# Swapping residues in a nanobody against an Enterobacteriaceae DNA-binding protein

The target, a DNA-binding protein from Enterobacteriaceae: MALNQAEEEILERKTARWVYEQGRGVTAKEVAKRFRLHIHMARLVIHRIMRRTDGIRCELLGTYEKTRGGSRLVKYFSVIYLPKEYQPKGSKTERYPDNER

The starting nanobody, numbered sequentially: DVQLVESGGGLVQPGGSLRLSCAASGFTFNNYQMGWFRQAPGKEREFIGSIVVRSGRTFYAVSEKGRFTISRDNSKNTLYLQMNSLRPEDTAVYYCAAADLFGDSDGFDYWGQGTLVTVSS

Predicted structure:
């Protein structure tokens, strides 16, 4: 069952905010666990956030790591800047430099 | 179809420099993380470093000692490896590789055929 556009927007904003609050890159597995999503939906949410044009700045990058299953490229998603309108009410506001397109 | 073609390999003296190129086609370059690997005879393939094409952010293997620089030119869909202060131990076949950051794979999906670099007196 696919989410409607309003549900997708809410999930994307909550996800972007949560990732921003982590202060680090997160894996799709971490997002899936946090929001109780199948892994493919977590990846889709990440990719949708990456495609937004509303001032959320983010990065998806891979690091080449040794794992129990051998070497692989582990992908990390970070939210570098979150516009004030997406931050929790009552939080202290830190303004990062604007990210011009 | 995705293609990666390395060039610029050859014979070089110790202490010399060489710039390798990797021409990419068949995919949206800006959505990829590109990497350089090498494999010396009888040894396992070794990661050198990578670049996130969109941002230009680079990552180098811990063993790399600052002699190699990865760059790209988005207008030419081309990845570069600048190698300086070359040593005989750098003799290897050098490969470029591409990882689709938006794909489901946990690795580099596409590989070039390699270009030979020989460092010898």

Every structure and binding outcome here is computed rather than measured.

## Q33L

Binder Q33, in CDR1, rests against target G62 and hydrogen-bonds to its backbone. Does binding rise after Q33L?

Prediction: No, it falls. The variant finds no reliable placement on the target, perhaps because leucine's side chain cannot make that hydrogen bond. The starting design remains the running best.

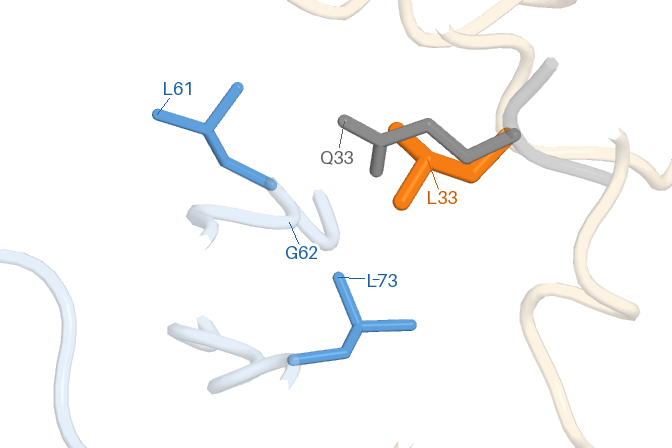
Q33L near target L61, G62 and L73, with the old side chain gray, the new one orange and target residues blue. Throughout, dashed lines are the polar contacts of just the one model drawn; some don't hold up in repeat predictions, and the text doesn't count them.

## G107Y

Binder G107, in CDR3, only grazes target L73. Could G107Y boost binding?

Prediction: Yes, it likely does. Y107 lies against target R72, and binder L101 gains a backbone hydrogen bond to target K75. An aromatic ring suits arginine's flat, charged end, and probably supplies contact that glycine cannot. We carry G107Y forward.

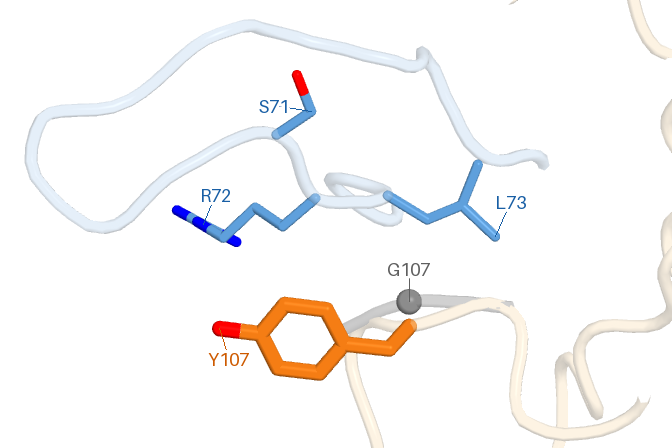
G107Y beside target S71, R72 and L73.

## F102T+D104Q

In CDR3, F102 nestles against target H47, M50, R51 and L60, with a backbone hydrogen bond to H47. Binder D104 only brushes target H40 and R43. Does binding survive F102T+D104Q intact?

Prediction: No, it weakens greatly, and no dependable complex emerges. Threonine is probably too small to replace the ring, although removing aspartate's charge may also matter.

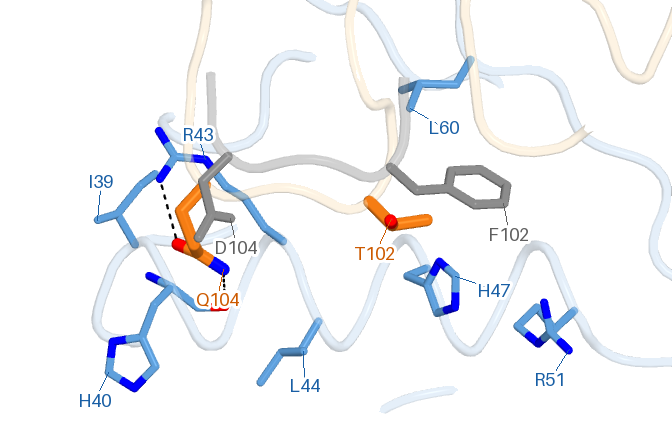
F102T+D104Q with target H40, R43, H47, R51 and L60.

## L101Q+F102Q

Binder L101 contacts target L60 and L61, and its backbone bonds to K75. Its neighbor F102 covers the target patch around M50. Does L101Q+F102Q bind more tightly than the running best?

Prediction: No, binding is far weaker, with no trustworthy placement. Two polar amides seem poorly suited to this largely nonpolar surface, though we cannot separate their effects.

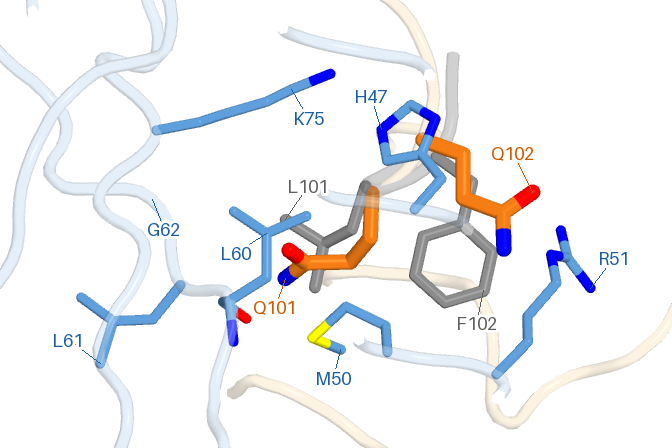
L101Q+F102Q overlaid on the earlier pose, with target H47, M50, L60, L61 and K75.

## Q33E+G103S

Binder Q33 bonds to the backbone of target G62 and touches L73. In CDR3, the backbone of G103 bonds to target K75. What should we expect from Q33E+G103S?

Prediction: Binding is likely much impaired, and the binder's position becomes uncertain. Charged glutamate cannot donate a hydrogen bond as glutamine can, and serine may crowd the loop. Either could be responsible.

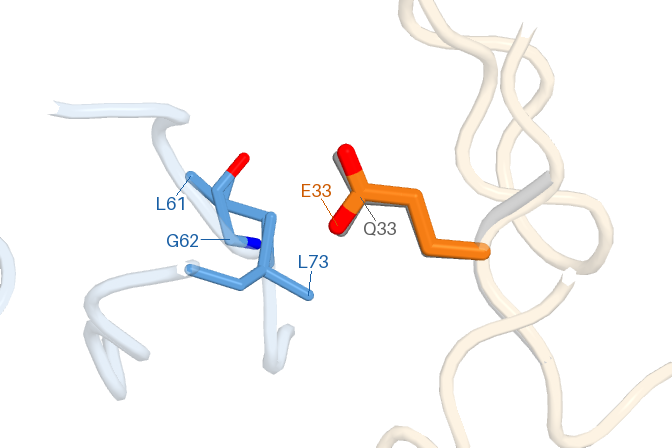
Q33E overlaid on the earlier pose, with target L61, G62 and L73.

## S105D

Binder S105, in CDR3, hydrogen-bonds through its backbone to target K75. Does binding rise after S105D?

Prediction: No, it falls sharply, leaving no convincing complex. An acid near lysine looks attractive, and the old backbone contact does not explain the loss. Possibly a third consecutive aspartate, between binder D104 and D106, distorts the loop.

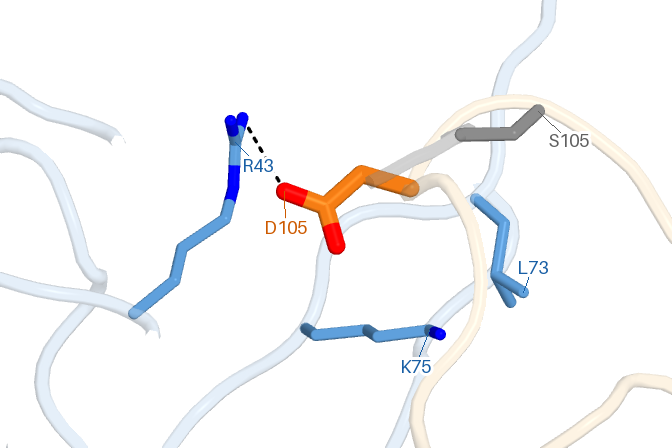
S105D near target R43, L73 and K75.

## L101W+F102W

Binder L101 sits against target L60 and L61, while binder F102 meets target H47, M50, R51 and L60. Could L101W+F102W strengthen binding?

Prediction: No, it likely reduces binding severely. The variant has no well-defined bound position. Both side chains remain hydrophobic, so the inference is that one or both tryptophans are too bulky.

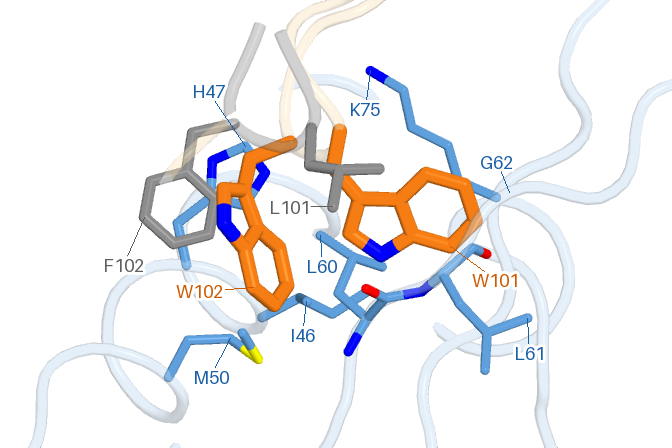
L101W+F102W overlaid on the earlier pose, with target H47, M50, L60 and L61.

## F29S+R57K

F29, in CDR1, has no consistent target contact. R57, in CDR2, forms a salt bridge with target E59 and leans on L61. Does binding survive F29S+R57K?

Prediction: Yes, and it improves. K57 keeps the salt bridge and rests against target E59 instead of L61. Binder R54 gains contact with target M50, and binder L101 with target K75. The loops may settle more favorably, but neither swap can take sole credit. Both join the running best.

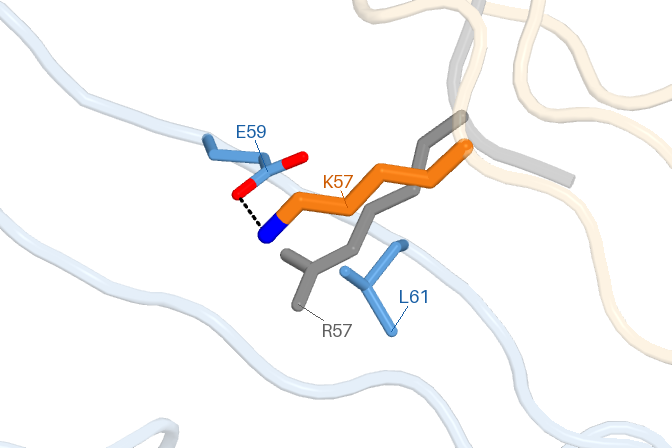
R57K beside target E59 and L61.

## Q33L with F29S+R57K+G107Y

Binder Q33 still touches target G62 and bonds to its backbone. In this new setting, does the Q33L variant bind more tightly than the running best?

Prediction: No, binding is much weaker. L33 contacts target G62 and L73 without the hydrogen bond. Binder S55 also loses a hydrogen bond to target E59, and binder L101 parts from target L61. Nonpolar contact apparently cannot replace glutamine's bond.

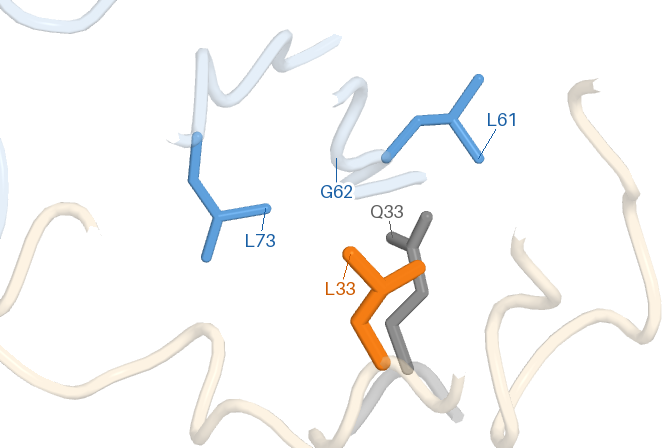
Q33L with target L61, G62 and L73.

## V52N

Binder V52, in CDR2, lies against target L61. How should V52N compare with the running best?

Prediction: Binding is likely improved. N52 keeps that contact and adds a hydrogen bond to the backbone of target L60. This seems to outweigh losses elsewhere: binder S55 and D100 give up hydrogen bonds to target E59 and K75, respectively, and binder L101 leaves target L61. We keep V52N.

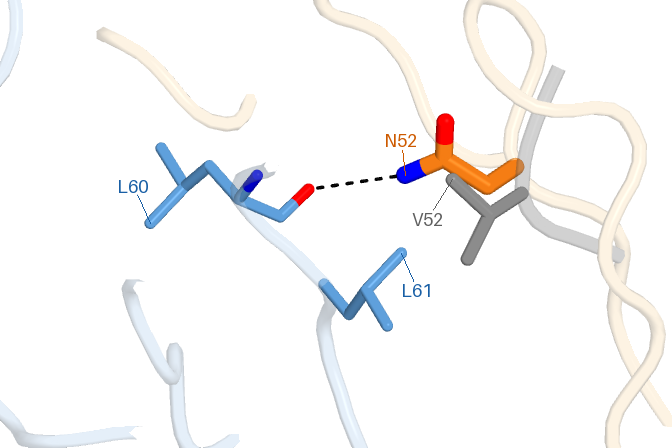
V52N beside target L60 and L61.

## A99T+D106L

In CDR3, A99 scarcely reaches target L73. Binder D106 lies along target R72, forms a salt bridge with it, and bonds backbone to backbone with L73. Does binding rise after A99T+D106L?

Prediction: No, it falls. T99 now meets target L73, and L106 retains the packing and backbone bond. However, the salt bridge disappears, as does binder S105's bond to target K75. These polar losses plausibly outweigh the added contact.

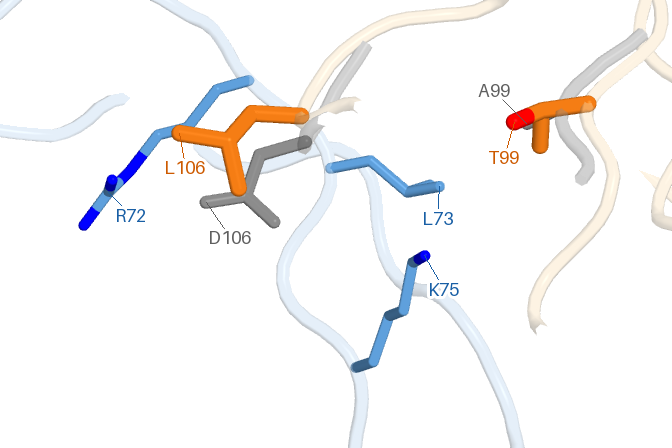
A99T+D106L with target R72, L73 and K75.

## N52Y

Binder N52 touches target L61 and bonds to the backbone of L60. Could N52Y boost binding?

Prediction: No, it likely reduces binding greatly. Y52 still touches target L61 but loses the bond to L60, while binder D100 regains its bond to target K75. Asparagine outperforms both valine and tyrosine, suggesting that a short amide has the geometry to bond to this strand.

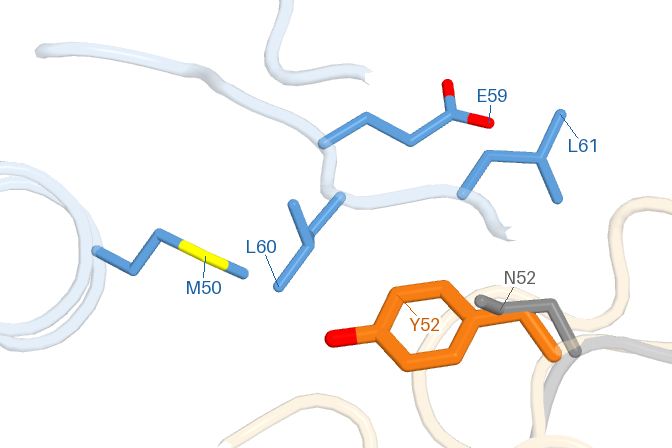
N52Y near target M50, E59, L60 and L61.

## D104W+D106F

In the running best, binder D104 and D106 form salt bridges with target R43 and R72, respectively. Does binding come through D104W+D106F intact?

Prediction: No, it weakens. W104 rests against target H40 and R43, and F106 keeps contact with target R72 and the backbone bond to L73. Binder G103 gains a backbone bond to target R43, but both salt bridges vanish and binder Y107 leaves target R72. At these positions, charge pairing appears more valuable than aromatic contact.

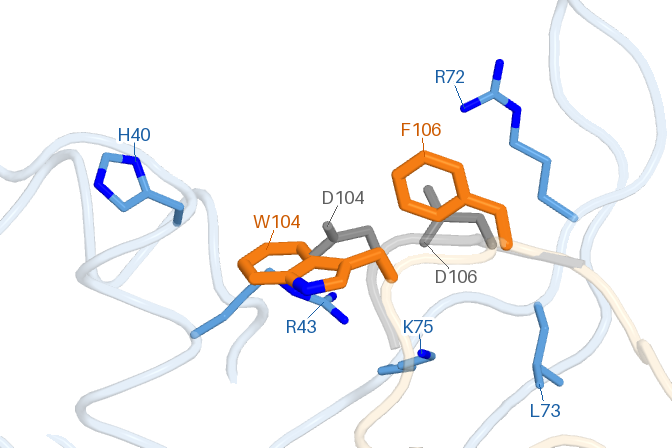
D104W+D106F with target H40, R43, R72 and L73.

## R54S+F108W

R54, in CDR2, touches target M50. F108, in CDR3, sits against target Y64 and L73. Does R54S+F108W bind more tightly than the running best?

Prediction: No, binding is far weaker. S54 makes no lasting contact, while W108 leaves target Y64, keeps L73 and bonds to the backbones of T63 and S71. Binder E44 and D106 gain salt bridges to target K66 and R43, but binder N52, S105 and D106 each lose an interaction. The larger ring may shift the interface, or losing the arginine may be costly.

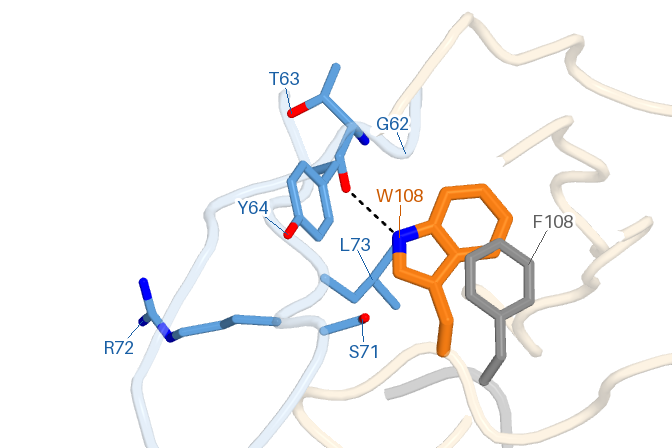
F108W among target T63, Y64, S71 and L73.

## A99F+F102S

Binder A99 skims target L73, while binder F102 covers target H47, M50, R51 and L60. What outcome should we expect from A99F+F102S?

Prediction: Binding is likely severely impaired, with no credible bound arrangement. Serine probably leaves that patch uncovered, and a ring at binder position 99 may add crowding.

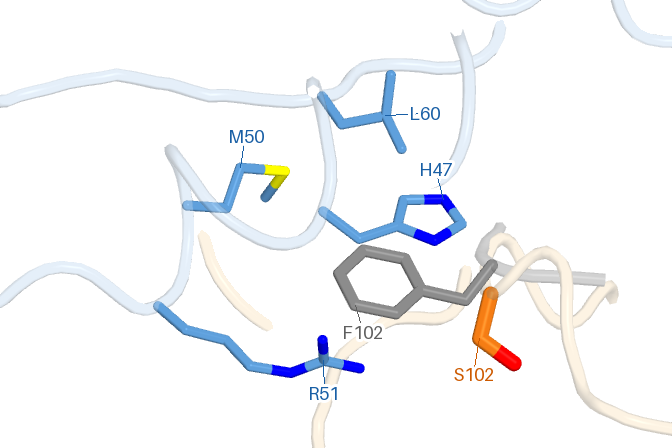
F102S overlaid on the earlier pose, with target H47, M50, R51 and L60.

## R54W+D100G

Binder R54 leans on target M50, and D100, in CDR3, makes only glancing contact with target K75. Does binding rise after R54W+D100G?

Prediction: No, it falls steeply, and the variant cannot be placed reliably. Tryptophan may fit poorly, or glycine may loosen CDR3. The contacts do not settle which.

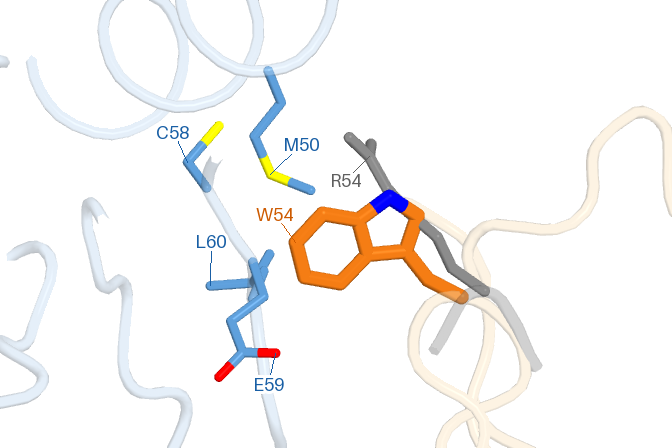
R54W overlaid on the earlier pose, with target M50, C58, E59 and L60.

## What this target wants

The best design carries F29S+V52N+R57K+G107Y and is predicted to bind far better than the start, with a confidently modelled interface.

Its sequence: DVQLVESGGGLVQPGGSLRLSCAASGFTSNNYQMGWFRQAPGKEREFIGSINVRSGKTFYAVSEKGRFTISRDNSKNTLYLQMNSLRPEDTAVYYCAAADLFGDSDYFDYWGQGTLVTVSS

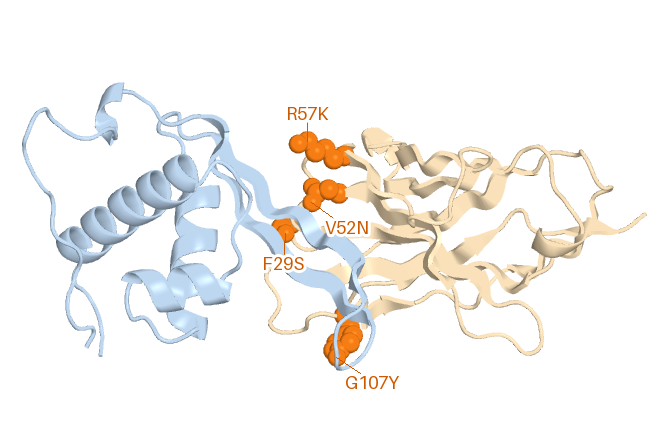
The final complex, with the target pale blue, the binder pale orange and side chains that differ from the start as orange spheres.

The predictions favor amides at binder positions 33 and 52, bonding to the target backbone at G62 and L60, and tyrosine at binder position 107, against target R72. Single swaps support all three.

Paired swaps suggest, less directly, keeping the binder's hydrophobic L101 and F102 on the target patch around M50 and L60, and its acidic D104 and D106 opposite target R43 and R72. The favored design also pairs binder K57 with target E59 and rests binder R54 on target M50. Binder F108 joins the untested framework rings F37 and F47 around target Y64, while the binder backbone at 101, 103 and 105 holds target K75.

The predictions disfavor leucine at binder position 33, tyrosine at 52 and aspartate at 105, along with every tested pair that replaces F102 or D106 or introduces tryptophan. Well-placed hydrogen bonds and side chains of matching size appear to matter more than added bulk.